The surface covered by this binder is a mostly helical face of a DUF2384 domain-containing protein from Rhodoferax sp., with nonpolar side chains at its centre and charged ones along its edges. The binder is a 64-residue minibinder with two helices. Every structure and effect described here is a prediction, and none rests on a binding measurement.

Target sequence: MPVTASVPTTQPDPGIVLAKATLKAATLLGFTGTVLGKVIGLSEASISRIGMGGRPLQPHTKEGELAALLVRTFSALDAMVGNDPQCRLAWLTSHNKALNGTPKDLMQTVQGLVLVTGYLDSMRTKI

Starting binder: MSAAFTALYLIYMEFLYAYLDAVDDDEADEDLSEEERRRRREYYRRRADEYQRLYEEYRRRAAA

Binder helix 1 lies along the target's Pro14, Val17, Leu18, Ala21, Leu28, Val71 and Phe74, while helix 2 reaches its Glu65, Ala79, Asn83 and Arg124. All replacements are in the binder, and each mutant is compared with the parent, the best design up to that point.

The p.Tyr19Glu mutant is predicted to bind far less strongly than the starting design. In helix 1, Tyr19 rests against the target's Phe74 and Ser75 and hydrogen-bonds to its Asp78. The mutant cannot be placed reliably on the target, presumably because glutamate removes the ring and brings a negative charge near Asp78.

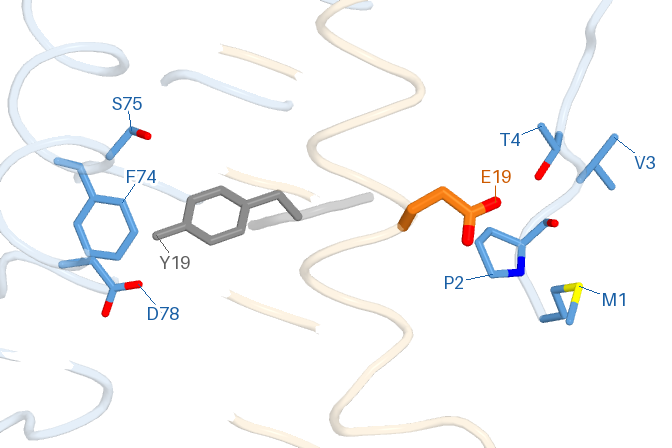
The p.Tyr19Glu replacement, laid onto the parent's pose near target Phe74, Ser75 and Asp78, with the old side chain gray, the new one orange and target residues blue. These views use one predicted model apiece and draw its polar contacts as dashes; the text follows the consensus of the predictions, so the two can differ.

In silico, p.Asp24Phe/p.Arg45Glu/p.Gln52Arg should lower affinity, and it yields no dependable binding position. In the parent, Asp24 forms a salt bridge with target Lys24 and touches Leu28, while in helix 2 Arg45 meets target Ala79 and Gln52 grazes target Arg72. Phenylalanine cannot keep the salt bridge, and a new arginine might repel Arg72, but the three effects cannot be separated.

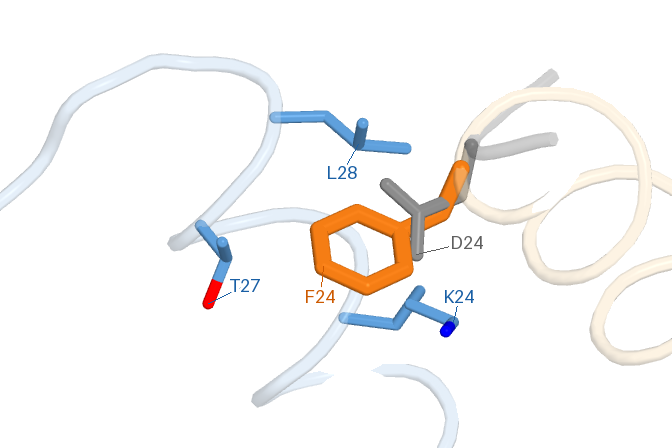
The p.Asp24Phe replacement beside target Lys24, Thr27 and Leu28.

When p.Val23Met is introduced, predicted binding declines sharply. Val23, late in helix 1, sits against the target's Leu28 and Phe74, whereas the mutant finds no convincing fit. Methionine is also nonpolar, so its greater length is the likelier problem.

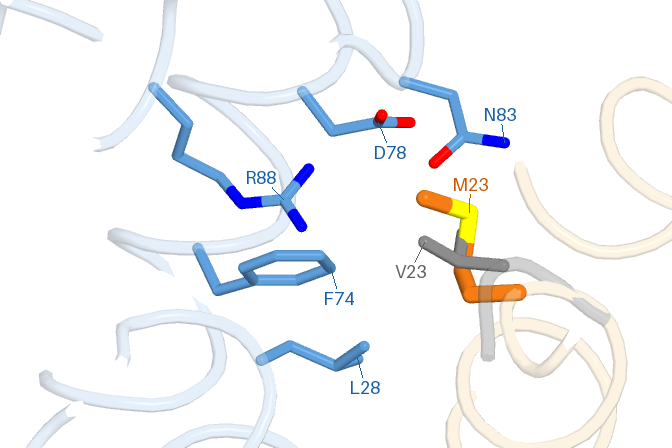
The p.Val23Met replacement near target Leu28, Phe74 and Asn83.

For p.Tyr9Phe, the computed affinity is improved. Tyr9, early in helix 1, touches the target's Pro14 and Pro59. Phenylalanine keeps both and adds Leu18, although binder Asp24 loses its nonpolar contact with target Lys24. A ring without a hydroxyl plausibly suits this hydrophobic patch better, and the mutant becomes the parent.

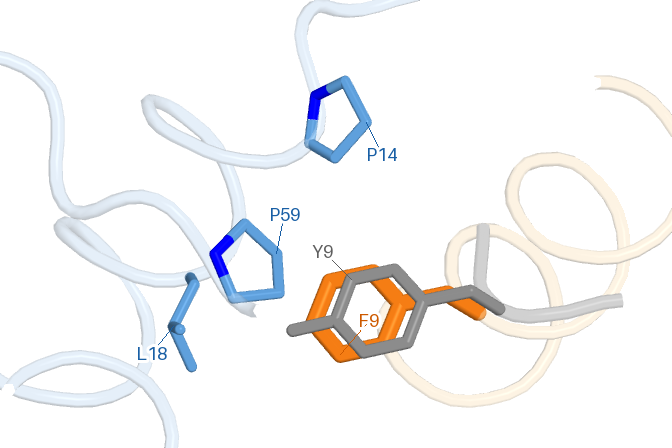
The p.Tyr9Phe replacement among target Pro14, Leu18 and Pro59.

The p.Arg41Ala/p.Asp49Glu/p.Glu56Lys mutant, altered only in helix 2, is expected to bind less strongly. Alanine gives up the contact of Arg41 with target Asn83, and Glu49 preserves the salt bridge to target Arg124. Lys56 puts a positive charge beside target Arg72, where Glu56 made a salt bridge. In helix 1, Val23 exchanges target Leu28 for Asn83, and Leu10 leaves target Val17. The charge reversal is a reasonable suspect, though it is not isolated.

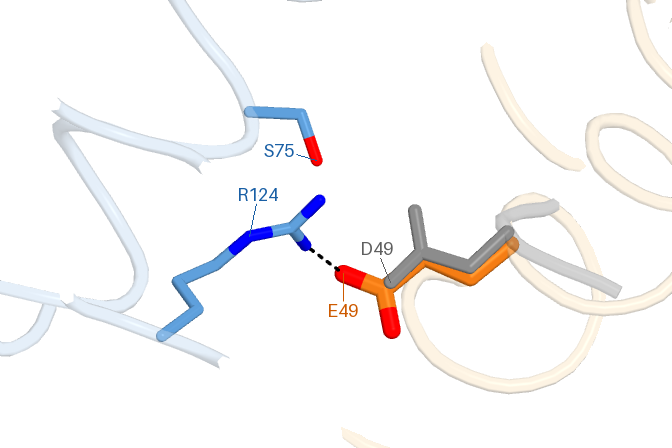
The p.Asp49Glu replacement of the triple mutant, with target Ser75 and Arg124.

On its own, p.Asp49Glu should leave modelled affinity about the same, and the parent is kept. Either acid forms the salt bridge with target Arg124, so this site appears to tolerate an extra methylene group. The preceding loss therefore probably involves position 41, position 56 or both.

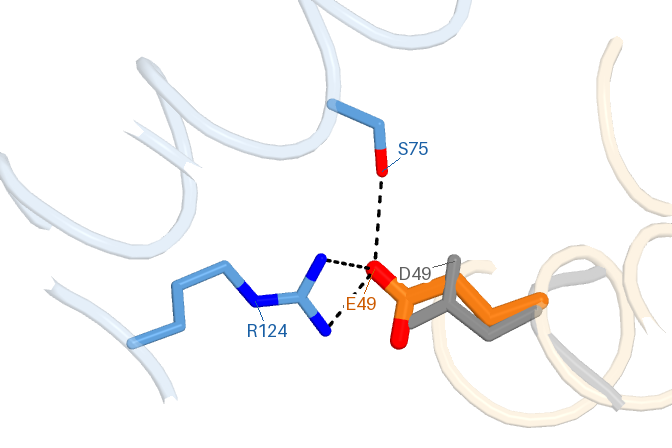
The single p.Asp49Glu replacement, with target Ser75 and Arg124.

With p.Tyr19Met/p.Val23Tyr/p.Arg41Gln, predicted binding falls steeply, and the binder's position becomes uncertain. Methionine lacks the ring and hydroxyl that Tyr19 offers to target Phe74 and Asp78. Tyrosine adds bulk where Val23 meets target Leu28, and glutamine shortens the side chain that reaches target Asn83. The result agrees with the earlier losses at 19 and 23 without showing which replacement matters most.

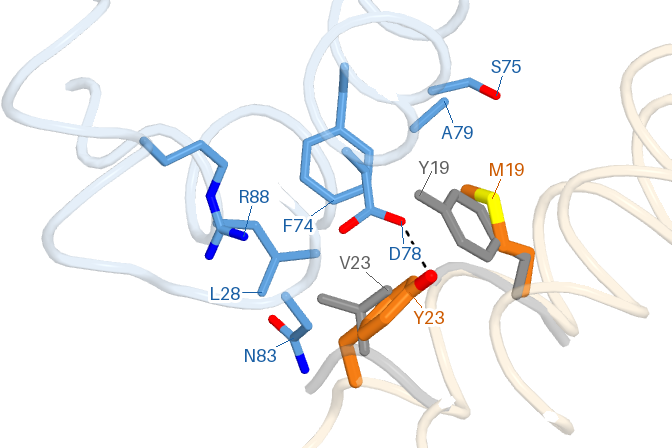
The p.Val23Tyr and p.Tyr19Met replacements near target Leu28, Phe74, Ser75 and Asp78.

Predicted affinity is compromised in p.Met13Phe/p.Leu20Met/p.Asp49Glu. Midway along helix 1, Phe13 keeps the contact of Met13 with target Leu18, loses Val17 and gains Ala21, Ala68 and Val71. Met20 retains the target partners of Leu20 (Ala21, Lys24, Leu28 and Phe74) and adds Ala25 and Val71. Glu49 still pairs with target Arg124 and is neutral alone, which points to one or both nonpolar replacements. Touching more of the target need not mean fitting it better.

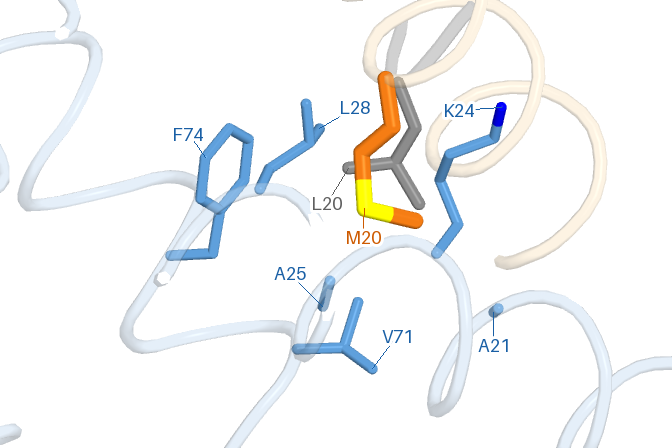
The p.Leu20Met replacement among target Ala21, Lys24, Ala25, Leu28, Val71 and Phe74.

The p.Asp24Ile mutant is predicted to bind less strongly. At the end of helix 1, isoleucine touches the target's Lys24 and Leu28 but cannot form the salt bridge that aspartate makes with the lysine. Losing that pairing may contribute, and a new bridge from binder Arg45 to target Asp78 does not make up the deficit.

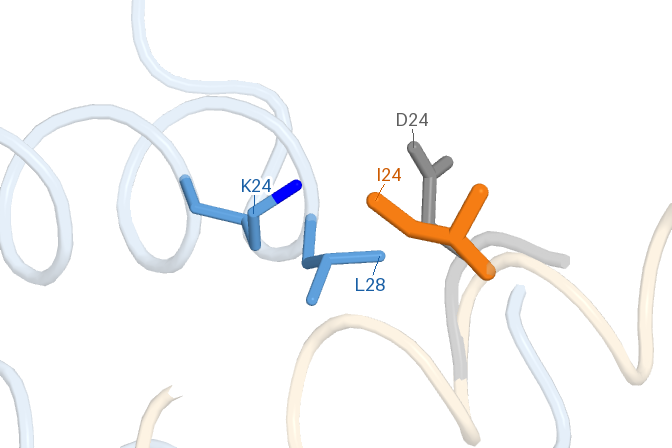
The p.Asp24Ile replacement beside target Lys24 and Leu28.

In silico, p.Leu10Phe should not appreciably alter affinity. Like Leu10, the ring lies against Pro12, Pro14 and Val17, where the target's N-terminal loop enters a helix, and it also reaches Asp13. Binder Met13, Glu14 and Leu20 gain contacts with target Ala21, Val17 and Val71, respectively. The site seems to have room for a ring without rewarding it, and leucine stays.

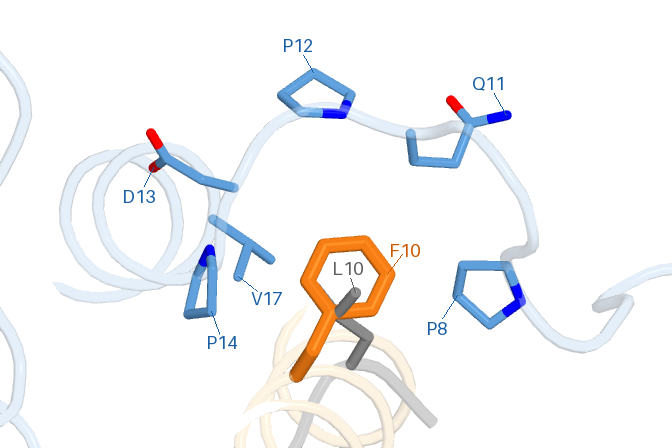
The p.Leu10Phe replacement against target Pro12, Asp13, Pro14 and Val17.

When p.Val23Phe is introduced, modelled binding weakens greatly. No credible arrangement replaces the one in which valine meets target Leu28 and Phe74. Methionine, tyrosine (within a triple mutant) and phenylalanine have now all fared poorly here, suggesting a space that admits only a compact side chain.

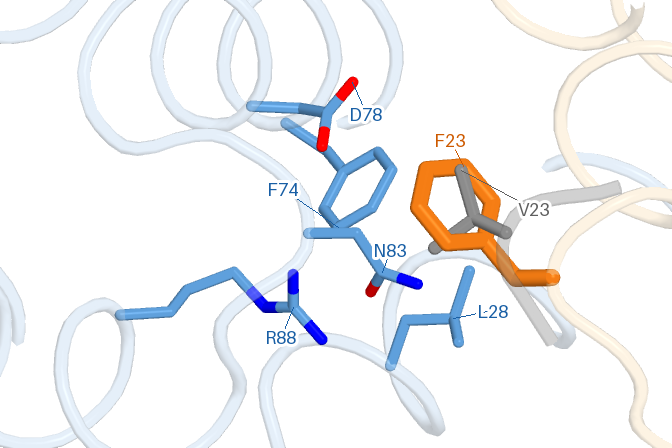
The p.Val23Phe replacement near target Leu28, Phe74 and Asn83.

For p.Leu16Tyr, the expected affinity is improved. Leu16, in the middle of helix 1, touches only Val71 on the target, whereas tyrosine extends to Arg72 and Ser75 as well. Binder Met13 also gains contact with target Ala21, Ala68 and Val71. A ring with a polar tip plausibly suits this border between nonpolar and polar surface. The new parent carries Phe9 and Tyr16.

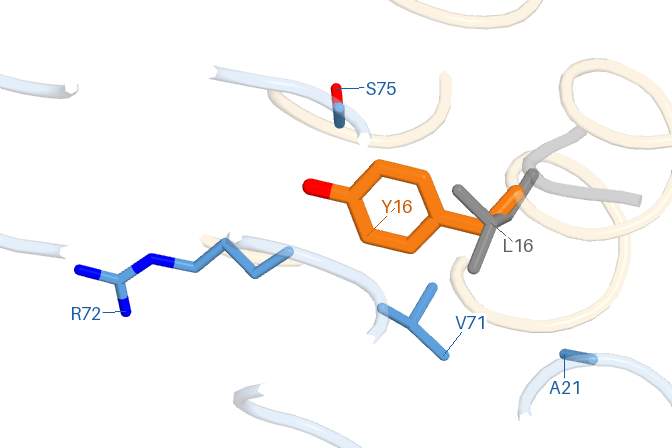
The p.Leu16Tyr replacement near target Val71, Arg72 and Ser75.

The p.Glu14Leu mutant is expected to bind much less strongly. Both side chains touch target Val17 from helix 1, and leucine might seem its more natural partner. Elsewhere, binder Met13 loses target Val71, and nonpolar contact with target Lys24 passes from binder Asp24 to Asp21. These small shifts do not explain so large an effect.

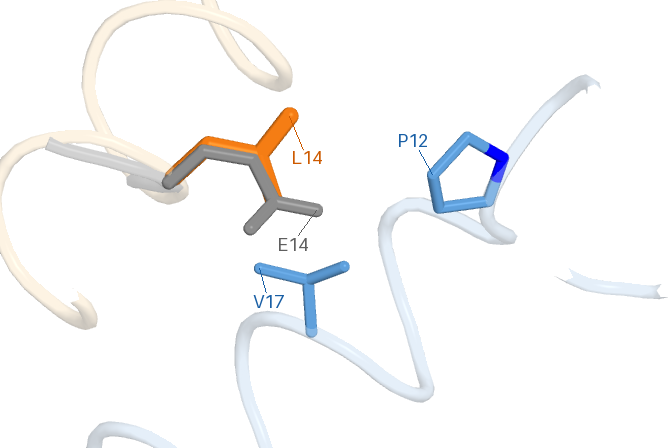
The p.Glu14Leu replacement near target Pro12 and Val17.

According to the calculation, p.Leu10Met should lower affinity. Methionine keeps the target's Pro12, Pro14 and Val17 and trades Gln11 for Asp13, while binder Thr6 gains target Pro14. Phenylalanine reached the same residues without penalty in the previous parent, so the contacts offer no explanation, although methionine's flexibility could carry a cost.

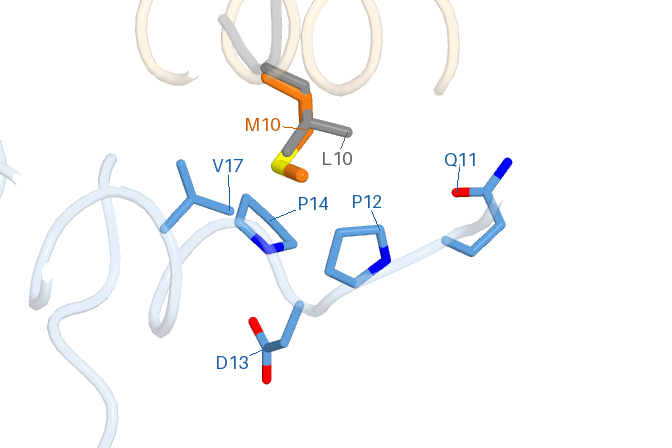
The p.Leu10Met replacement beside target Gln11, Pro12, Asp13, Pro14 and Val17.

With p.Met1Glu/p.Arg41Asn/p.Tyr44Phe, predicted binding drops markedly. Positions 1, at the N-terminus, and 44, in helix 2, make no persistent target contact before or after. Asparagine loses the contact of Arg41 with target Asn83, while binder Thr6 gains target Pro14. Every mutant lacking Arg41 has fared worse, but each has other replacements, so the arginine's importance remains an inference.

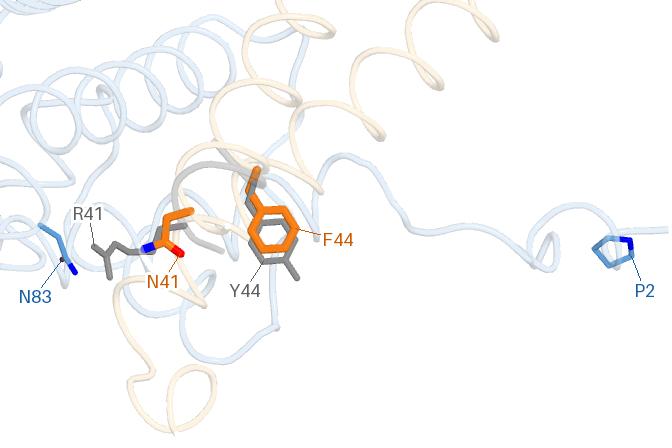
The p.Arg41Asn and p.Tyr44Phe replacements, with target Pro2 and Asn83.

Computed affinity is severely compromised in p.Asp24Glu. Glutamate keeps the salt bridge to target Lys24 but loses aspartate's close fit against that lysine and Leu28. Isoleucine, in the previous parent, made those contacts without the charge and also fared worse. The position therefore seems to need both a short side chain and a negative charge, though the size of this loss is hard to explain from contacts alone.

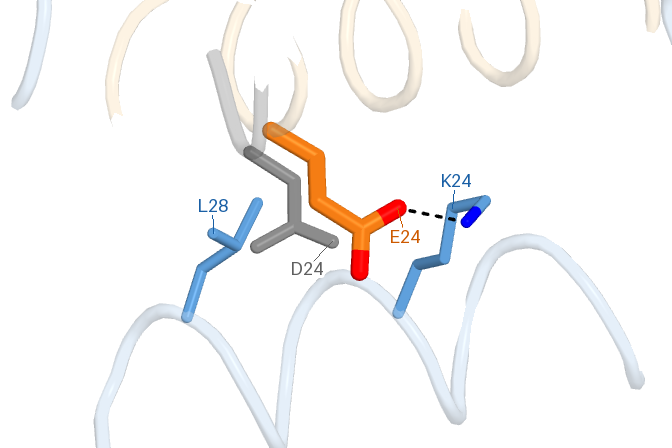
The p.Asp24Glu replacement beside target Lys24 and Leu28.

The p.Tyr17Asp/p.Leu20Glu/p.Arg45Ser mutant is predicted to bind far less strongly, and it settles in no trustworthy position. In the parent, Tyr17 covers target Lys20, Ala21 and Lys24, and Leu20 nestles among target Ala21, Lys24, Ala25, Leu28 and Phe74. Arg45 touches target Ala79, close to the like charge of Arg124. Placing acids against largely nonpolar surface is probably costly despite the nearby lysines, but no replacement can be singled out.

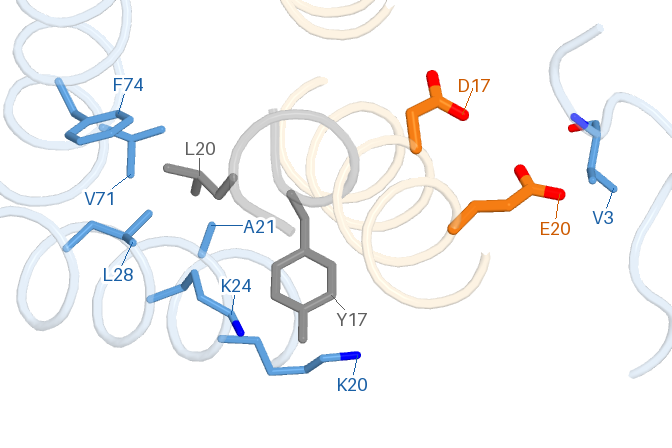
The p.Leu20Glu and p.Tyr17Asp replacements, laid onto the parent's pose near target Lys20, Ala21, Lys24, Leu28 and Phe74.

In silico, p.Phe5Ala/p.Asp21Glu/p.Asp49Glu should raise affinity. Position 5 has no lasting target contact with either side chain. Glu21 only brushes target Lys24, with which Asp21 formed a salt bridge, and Glu49 maintains the bridge to target Arg124. Elsewhere, binder Thr6 gains target Pro14, binder Glu56 pairs with target Arg72, and binder Tyr17 loses target Lys24. The benefit may be indirect and cannot be assigned to one replacement, so all three are carried forward.

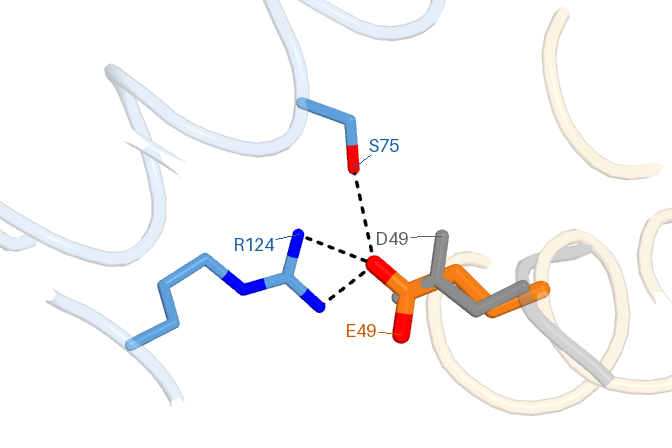
The p.Asp49Glu replacement of this triple mutant, with target Ser75 and Arg124.

This mutant, p.Phe5Ala/p.Tyr9Phe/p.Leu16Tyr/p.Asp21Glu/p.Asp49Glu relative to the start, is the best design overall. Its interface is modelled with confidence, and it is predicted to bind far more strongly than the starting binder.

Final binder: MSAAATALFLIYMEFYYAYLEAVDDDEADEDLSEEERRRRREYYRRRAEEYQRLYEEYRRRAAA

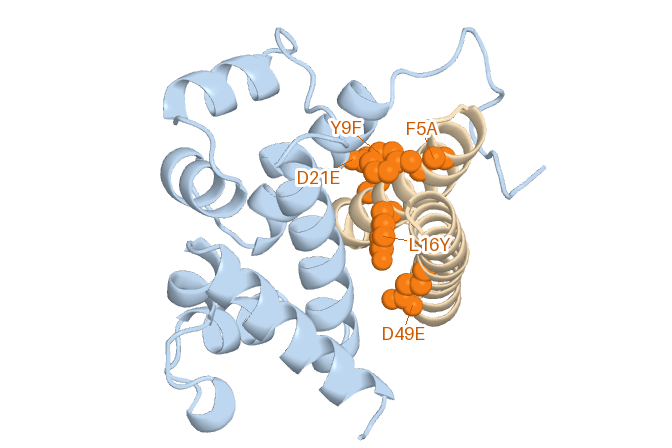
The whole final complex, with the target pale blue, the binder pale orange and side chains that differ from the start as orange spheres.

Against this target, the predictions favor an interface carried by helix 1. They prefer phenylalanine at binder position 9, against target Pro14, Leu18 and Pro59, and tyrosine at 16, against target Val71 and Ser75. Position 10 accepts leucine or phenylalanine, while Met13, Tyr17 and Leu20, changed only in combinations, cover the centre. Around target Leu28 and Phe74 the preferences look narrow: tyrosine at 19 to hydrogen-bond with target Asp78, compact valine at 23, and aspartate at 24 to pair with target Lys24.

Helix 2 supplies complementary charge, with either acid at 49 for target Arg124, Glu56 for target Arg72 and the untested Arg59 for target Glu65. With less certainty, the predictions also favor keeping Arg41 and Arg45. They argue against bulk at 23, a longer or uncharged residue at 24, glutamate at 19, methionine at 10 and leucine at 14, and, more tentatively, against acids at 17 and 20 or a positive charge facing target Arg72.